User: Which surface of the biopolymer transporter ExbD does this antibody Fv cover?
Target: PATPQPRPEKPIFLSVKTDKSLYLGEEKVAREQIGQVLDARTKGKKDTTIFFQADKGVDYGDLMDVMNTLRGAGYLKVGLVGLETVGKK
Starting design: VH: QVQLVQSGGEVKKPGASVKVSCKASGYLDEYDIISWVRQAPGQGLEWMGWILAAAEFTKYAQKVQGRVSMTIDTHTSTANMELRSLRSDDTAVYYCAKMPLQIFFGPSGNEMDVWGQGTTVTVSS VL: DVVMTQSPLSLPVTLGQPASISCRSSQSLNFFFLSGILSWFQQRPGQSPRRLIYKDSSRHSGVPDRFSGSGSGTDFTLKISRVEAEDVGVYYCMQSLFLPYTFGGGTKVEIK

The predicted pose of the binder on its target:
């Protein structure tokens, strides 16, 4: 493209559900596979922003495990989209 | 520094729609959220929703869910908020505000939010 | 929705004296590694709001050091160590951890 645009690439959302399941977009992934799947989707671009969202009721320890997995895979630009209030579990 | 300039004030009748525009003077960062906040006369601030600039991803406050649409035109760097089926209690000053997305592991510090000047919408018969 | 309750609603203060504004959330705002979850905004008469405090306690650049934020969990405080005439306005807390983002009801600071 000749003109810079703020949003040319499809954003990547990582979602953590109450049952601890993880989704990249609509694709369910195992936590240990997050790095591999992200590397494929970003074509190895580690500075890609990963948009993070989680159900309100997810345990903080589980959230930290996911965050540490992202960090260990080299994805440091992790933005919080938000936590939903009041459990629809 | 990005500046936000909003469209002019509007007078509307109940049942009509209003569209408030919010033009940014520069690029919207992938971390930027454009929030819409309104303030009824003599009242406090009420968050209406936001749109994530990079993703065109929106979240709306339940009070306006179903009546509001927020968009960004990336070619013009203009955010738009449309509120439909207006009622008298929608009378307010409507602000757009650029707010940075909260980042894990990333920089903290002096990130500025930027507010538009406000757009007065008056809904009366 | 998370309810943010501010007190007092009106705060007449004498110039040069301290002022303290309380904000309580209906749910804990603890979330490790995030900053800017609880913010304080100032709205001077006739102006748009501006952020004073982000990351619960950090001052934005250009904000005088007489403003300080403190607190965690559900209880947060904005203090003005020595109120000046330019500090007149309405102050709002806002939480940005849970959707929807919510503001407190405001505290009007005025000089008596």
């Amino acid at each position: 493209p000749a003109t810079p645009q703020p949003r040319p690439e499809k954003p990547i959302f990582l979602s953590v559900k109450t049952d601890k399941s993880l989704y990249l977009g609509e694709e369910k992934v195992a936590r240990e596979q997050i790095g591999q799947v992200l590397d494929a989707r970003t074509k190895g671009k580690k500075d890609t922003t990963i948009f993070f969202q989680a159900d309100k009721g997810v345990d903080y320890g589980d959230l930290m495990d996911v965050m540490n997995t992202l960090r260990g895979a080299g994805y440091l630009k992790v933005g919080l989209v938000g936590l939903e209030t009041v459990g629809k579990k | 520094q990005v500046q936000l300039v909003q469209s002019g004030g509007e007078v509307k009748k109940p049942g009509a729609s209003v569209k408030v525009s919010c033009k940014a003077s520069g690029y919207l960062d992938e971390y930027d959220i454009i929030s819409w906040v309104r303030q009824a006369p003599g009242q406090g601030l009420e968050w209406m929703g936001w749109i994530l600039a990079a993703a065109e991803f929106t979240k709306y406050a339940q009070k306006v869910q179903g009546r509001v649409s927020m968009t960004i035109d990336t070619h013009t760097s203009t955010a738009n908020m449309e509120l439909r089926s207006l009622r008298s209690d929608d009378t307010a000053v409507y602000y757009c505000a650029k707010m940075p997305l909260q980042i894990f592991f990333g920089p903290s510090g002096n990130e500025m939010d930027v507010w538009g000047q406000g757009t007065t919408v008056t809904v009366s018969s | 929705d998370v309810v943010m309750t501010q007190s007092p609603l009106s705060l007449p203060v004498t110039l040069g004296q301290p002022a303290s504004i309380s904000c309580r959330s209906s749910q804990s705002l603890n979330f490790f590694f995030l900053s800017g979850i609880l913010s304080w905004f100032q709205q001077r008469p006739g102006q748009s709001p501006r952020r004073l405090i982000y990351k619960d306690s950090s001052r934005h650049s250009g904000v005088p050091d007489r403003f300080s934020g403190s607190g965690s969990g559900t209880d947060f405080t904005l203090k003005i160590s020595r109120v000046e005439a330019e500090d007149v306005g309405v102050y709002y807390c806002m939480q940005s951890l849970f959707l929807p983002y919510t503001f407190g009801g405001g505290t009007k600071v005025e000089i008596k």

Model: It covers an exposed strand, V78 to L80 and onward to L83, with a largely hydrophobic surface on each side: F13 and F51 on one, the helix bearing Y60, L63 and M67 on the other. Heavy-chain CDR-H3 and light-chain CDR-L3 form backbone hydrogen bonds along this stretch. Every structure and change in binding here is predicted, not measured. Numbering is sequential along each chain, and residues without a chain label belong to the target.

User: Would heavy-chain F57Y + light-chain F98H tighten or loosen the grip on the target?

Model: Neither, the prediction suggests. The tyrosine keeps the old contact with F13, and its hydroxyl adds a hydrogen bond to Q53. The histidine only grazes K56 and L83, whereas the phenylalanine rested against L83. A gain and a loss may cancel.

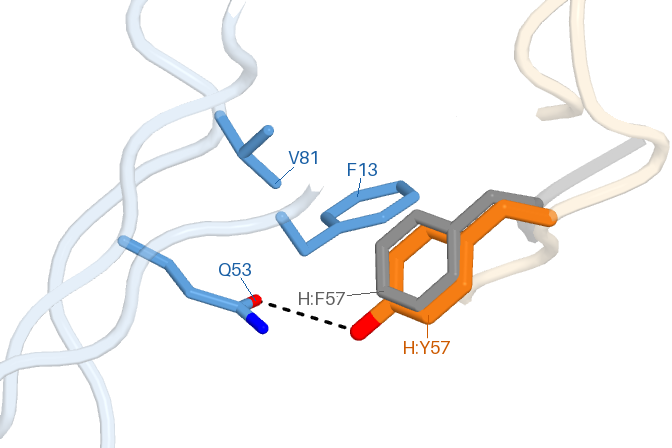
Heavy-chain F57Y near target F13, Q53 and V81, with the old side chain gray, the new one orange and target residues blue. Throughout, dashed lines are the polar contacts of just the one model drawn; the text counts only contacts that most of the models share.

User: Does heavy-chain I103V + light-chain F31Y compromise binding relative to the best design so far?

Model: No, it is predicted to match it. Valine meets V78 as isoleucine does, and tyrosine keeps the ring against Y60, L63 and L83. Both substitutions are conservative and preserve their partners.

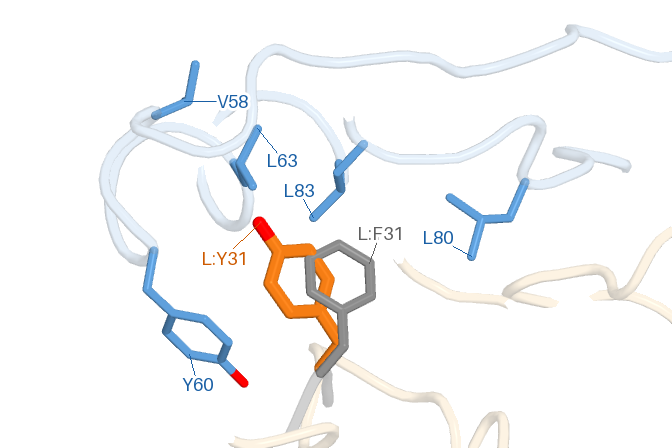
Light-chain F31Y beside target Y60, L63, L80 and L83.

User: So if I introduce heavy-chain K59R + light-chain L97Y, does binding go down?

Model: No, it holds steady in the model. Unlike the lysine here, arginine hydrogen-bonds to Q53 and forms a salt bridge with E84. The tyrosine touches L80 as well as L83 but loses leucine's backbone hydrogen bond to L83, perhaps offsetting the gains.

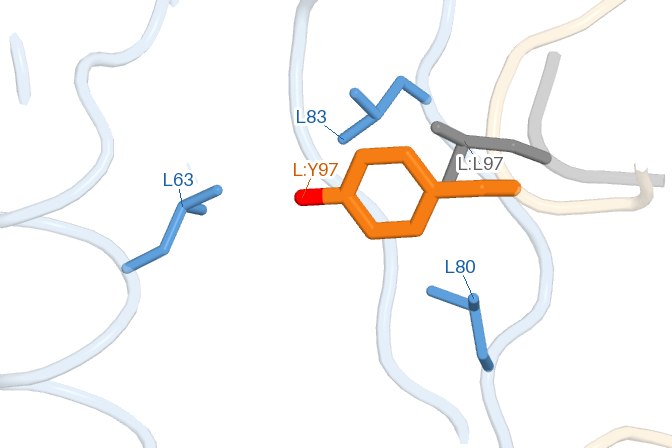
Light-chain L97Y with target L63, L80 and L83.

User: Would the heavy-chain F57I + light-chain L99T variant be a stronger or a weaker candidate?

Model: Neither; its predicted binding seems equivalent. Isoleucine still reaches F13, so that contact needs no ring. Threonine gives up leucine's contact with G82 but retains the hydrogen bond to L83, which uses only backbone atoms.

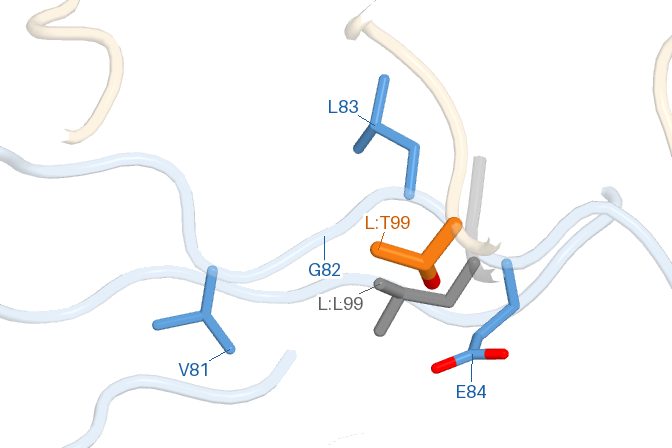
Light-chain L99T along target V81, G82, L83 and E84.

User: Does heavy-chain L101S + F104L represent an improvement?

Model: No; computed binding is neither better nor worse. Serine merely brushes F51, where leucine lay against F51 and G79. The new leucine keeps phenylalanine's contact and backbone bond with V78 but loses M67 and L80. A new backbone bond from heavy-chain G106 to L76 may help compensate.

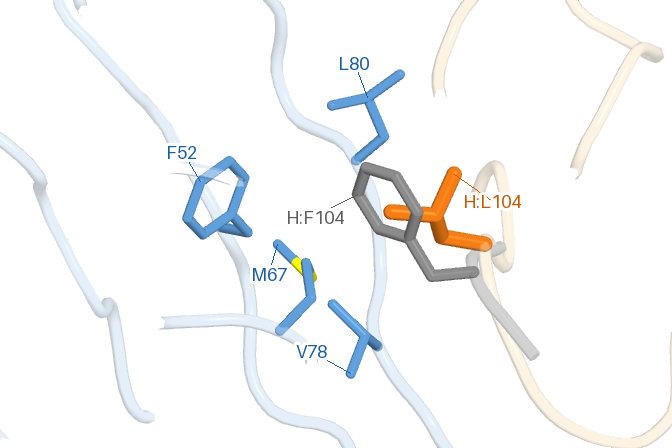
Heavy-chain F104L among target F52, M67, V78 and L80.

User: Would heavy-chain Y27L + A53H tighten or loosen the grip?

Model: Likely neither, according to the model. The leucine picks up Q5 near the target's N-terminus, where tyrosine had no lasting contact. Heavy-chain position 53 stays off the target with either residue. These peripheral changes seem to matter little.

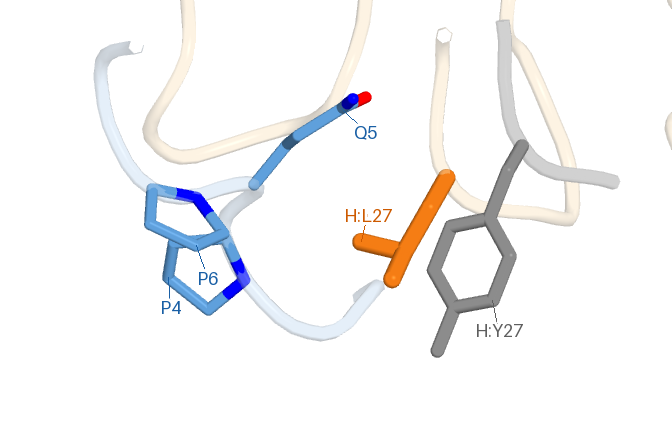
Heavy-chain Y27L next to target P4, Q5 and P6.

User: Does heavy-chain E56I + light-chain N30L compromise binding?

Model: No, the prediction matches the best design so far. The glutamate's salt bridge to R7 disappears, as does the asparagine's faint touch on Y60, and neither replacement engages the target. That bridge appears dispensable, perhaps because exposed charges already interact well with water.

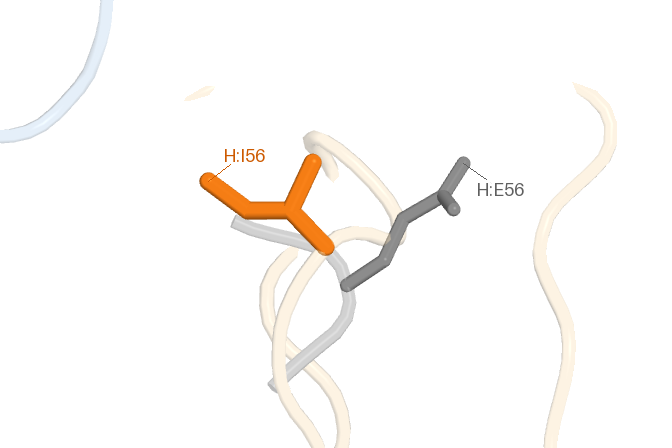
Heavy-chain E56I, with the old binder laid onto the new pose and no target residue close enough to draw.

User: If I introduce heavy-chain A54M + light-chain F31W, does binding go down?

Model: No, it is expected to hold steady. Methionine reaches P8, whereas alanine only skimmed R7. Tryptophan keeps L63 and L83 but lets go of Y60, which neighbouring light-chain F32 picks up. The patch stays covered, with no evident benefit from the larger ring.

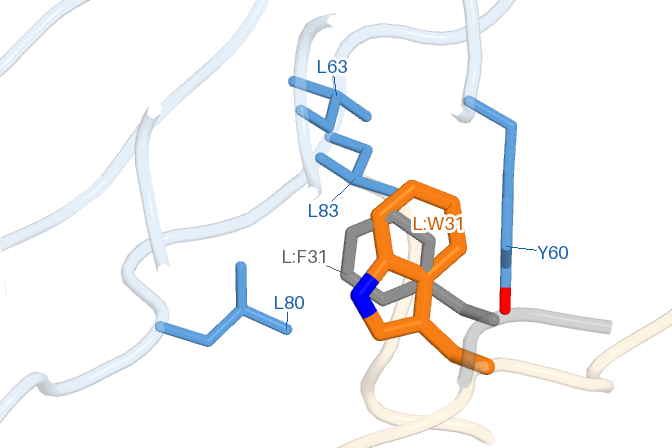
Light-chain F31W facing target Y60, L63, L80 and L83.

User: Would heavy-chain L52P + L101E make a stronger or a weaker candidate?

Model: Neither, it seems from the prediction, although the pose shifts. Proline loses leucine's contact with F51 and only grazes F13, while heavy-chain I33 moves against F51. Glutamate loses G79 but still meets F51, possibly through the nonpolar part of its side chain.

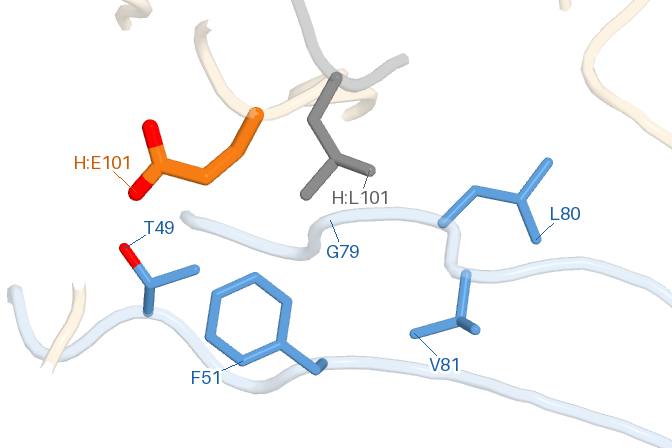
Heavy-chain L101E near target T49, F51, G79 and L80.

User: Is heavy-chain F57V + F104L an improvement?

Model: No; modelled binding is neither better nor worse. Even valine maintains the F13 contact. Leucine loses phenylalanine's reach to M67 but keeps V78, L80 and the backbone bond, so a smaller hydrophobic residue seems adequate there. The starting design remains the best design so far.

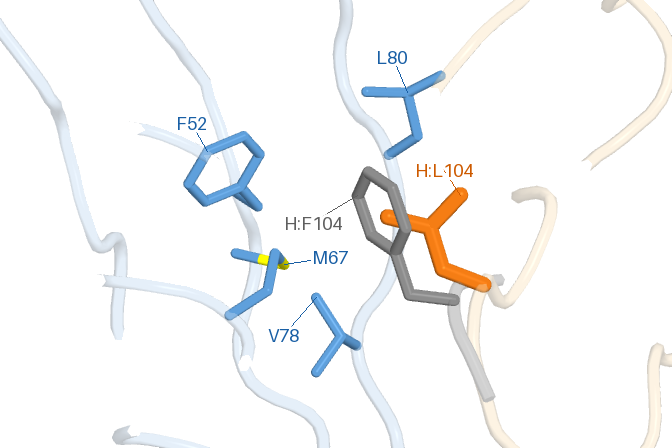
Heavy-chain F104L with target F52, M67, V78 and L80.

User: Would heavy-chain F57E + light-chain F98E tighten or loosen the grip?

Model: Tighten it, the model predicts, and both substitutions carry forward. The heavy-chain glutamate still lies against F13. The light-chain glutamate keeps L83 and adds a salt bridge to K56, which phenylalanine cannot make. That charge pairing is a plausible explanation, especially as the histidine variant brought no gain, but this step cannot separate the two substitutions.

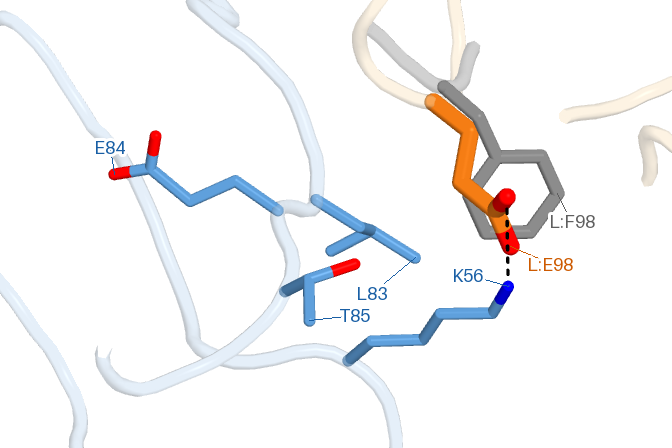
Light-chain F98E beside target K56, L83 and E84.

User: Does heavy-chain Y31P + F105M compromise binding relative to this new best design?

Model: Yes, it is predicted to compromise it. Proline keeps F51 and trades tyrosine's contact with P11 for T49. Methionine retains M67, L76 and V78 and adds a backbone bond to V78, but loses R71. A flat ring may fill this site between helix and strand better than a flexible chain, though either substitution could be responsible.

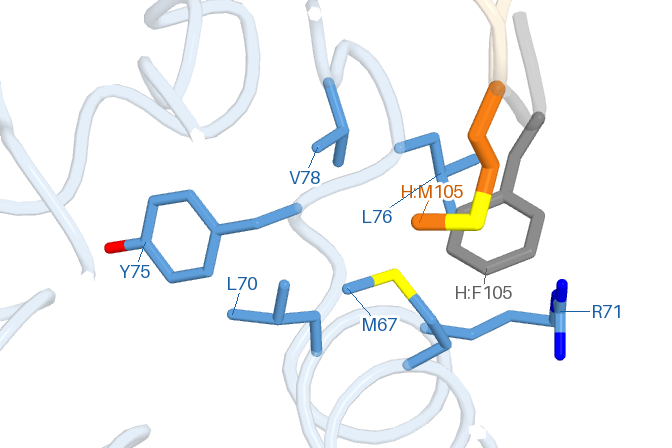
Heavy-chain F105M among target M67, R71, L76 and V78.

User: So if I introduce heavy-chain D29Y + Q102V, does binding go down?

Model: No, predicted binding goes up, and this becomes the best design so far. The contacts explain little: neither aspartate nor tyrosine holds the target, and valine keeps glutamine's backbone bond to L80. Elsewhere, light-chain L99 regains G82. Valine favors extended backbones and might steady CDR-H3 against the target strand, but neither substitution is tested alone.

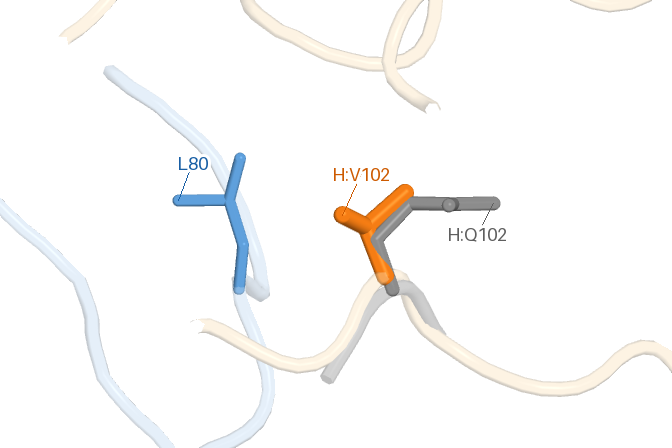
Heavy-chain Q102V alongside target L80.

User: Would heavy-chain I103D + F104L be a stronger or a weaker candidate?

Model: Neither; it seems equivalent in the model. The isoleucine now only skims L76, V78 and G79, and aspartate skims just V78, so there is little to lose. Leucine reproduces phenylalanine's contacts with F52, M67, V78 and L80, backbone bond included.

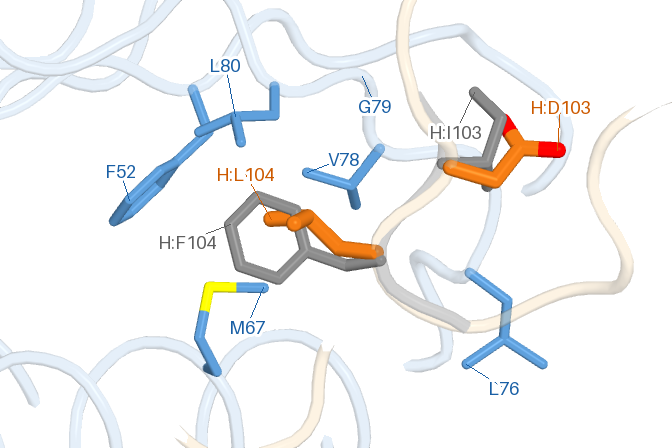
Heavy-chain I103D + F104L with target F52, M67, V78 and L80.

User: Does heavy-chain F104L + F105M represent an improvement?

Model: No, a predicted regression. Leucine again preserves its predecessor's contacts. Methionine keeps L76 and V78 but loses M67 and R71, and new backbone bonds to V78 and L76 do not rescue it. Since heavy-chain F104L is tolerated in other pairings and both heavy-chain F105M variants fall behind, the methionine is the likelier cause.

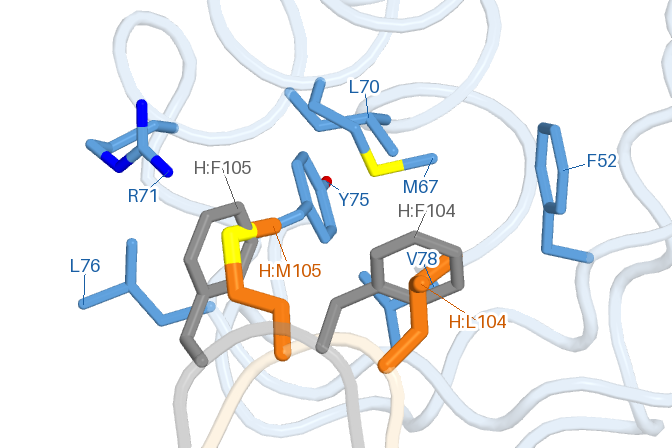
Heavy-chain F104L + F105M near target F52, M67, R71, L76 and V78.

User: Would heavy-chain L101D + light-chain F32L tighten or loosen the grip?

Model: Loosen it, by a large predicted margin. Aspartate abandons leucine's contacts with F51 and G79 and hardly reaches L80. The light-chain leucine keeps Y60, L63 and M64 but loses M67 and the backbone hydrogen bond to Y60. CDR-H3 also rearranges: the backbone bond to L80 passes from heavy-chain V102 to I103, and heavy-chain F104 leaves F52 and M67. A short, charged side chain may be costly on this nonpolar surface, although the light-chain substitution could contribute.

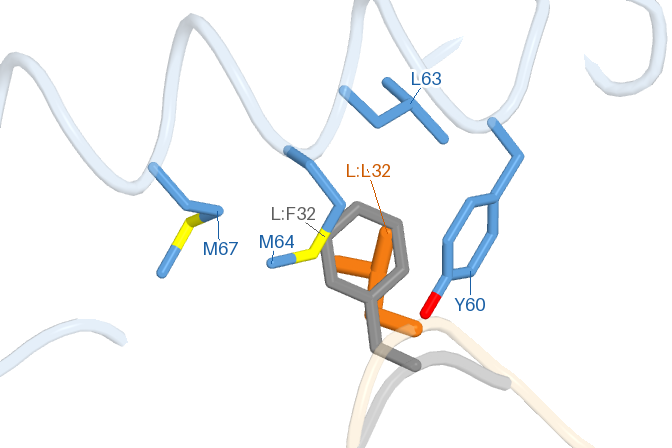
Light-chain F32L against target Y60, L63, M64 and M67.

User: Does heavy-chain Y31P + light-chain F32L compromise binding?

Model: No, it is predicted to match the best design so far. Proline settles against T49 and F51, where tyrosine now only brushes F51. Leucine covers Y60, L63, M64 and M67 as phenylalanine does, without the hydrogen bond. Their tolerance here points toward heavy-chain F105M and L101D as the causes of the earlier losses. The serine and glutamate variants at heavy-chain 101 both kept some contact with F51, which may explain why they fared better than aspartate, though in an earlier design.

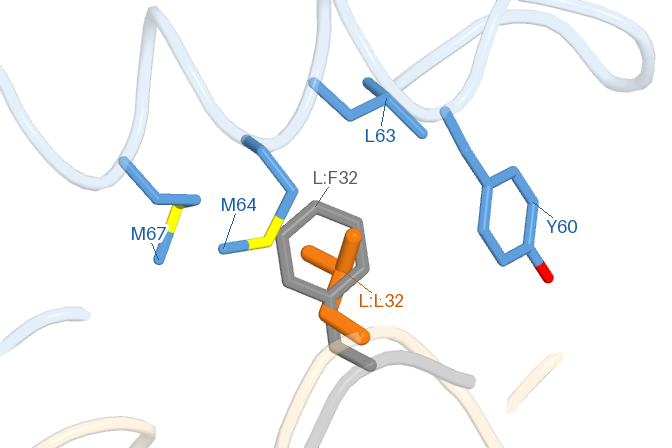
Light-chain F32L with target Y60, L63, M64 and M67.

User: If I introduce heavy-chain L28I + I103D, does binding go down?

Model: Yes, it drops in the prediction. Neither residue at heavy-chain 28 engages the target, and aspartate, like the isoleucine it replaces, only grazes the stretch from L76 to G79. Farther away, light-chain F31 loses Y60, and light-chain F32 loses its hydrogen bond to it. Aspartate was tolerated alongside heavy-chain F104L, so the local contacts leave the cause unclear.

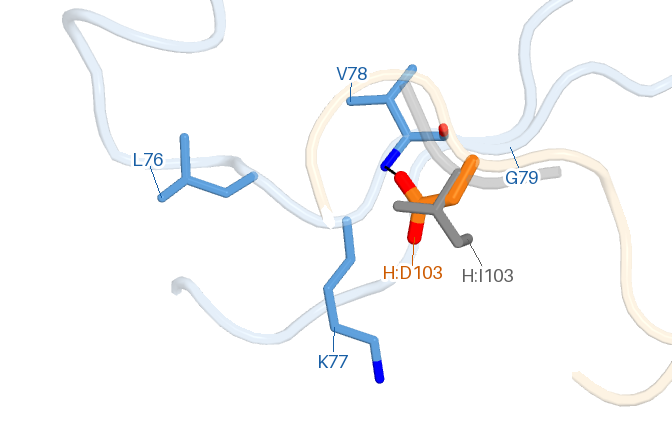
Heavy-chain I103D beside target L76, K77, V78 and G79.

User: Which design comes out best overall?

Model: The one carrying heavy-chain D29Y + F57E + Q102V and light-chain F98E. Its predicted binding is far better than the starting design's, with moderate confidence in the modelled interface.
Final design: VH: QVQLVQSGGEVKKPGASVKVSCKASGYLYEYDIISWVRQAPGQGLEWMGWILAAAEETKYAQKVQGRVSMTIDTHTSTANMELRSLRSDDTAVYYCAKMPLVIFFGPSGNEMDVWGQGTTVTVSS VL: DVVMTQSPLSLPVTLGQPASISCRSSQSLNFFFLSGILSWFQQRPGQSPRRLIYKDSSRHSGVPDRFSGSGSGTDFTLKISRVEAEDVGVYYCMQSLELPYTFGGGTKVEIK

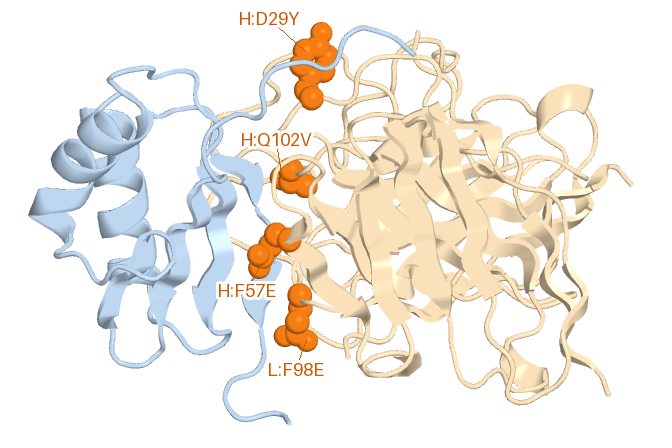
The whole final complex, with the target pale blue, the binder pale orange and side chains that differ from the start as orange spheres.

User: What does this target want from a binder?

Model: The predictions favor backbone pairing flanked by hydrophobic side chains. Heavy-chain V102 and F104 bond to L80 and V78, and light-chain L97 and L99 bond to L83. Around them, the favored choices are phenylalanine at heavy-chain 105 against M67 and R71, phenylalanine or leucine at heavy-chain 104, and leucine at heavy-chain 101 over F51. Along the Y60 helix, light-chain 31 accepts each aromatic tried, and light-chain 32 can take phenylalanine or leucine.

At the rim, they favor glutamate at light-chain 98 facing K56, while heavy-chain 57 tolerates varied side chains against F13. That glutamate and heavy-chain V102 each arrive with a partner substitution, so their individual value is inferred.

The predictions argue against methionine at heavy-chain 105, aspartate at heavy-chain 101 and the heavy-chain L28I + I103D combination. Extra contacts near the target's N-terminus bring no evident gain.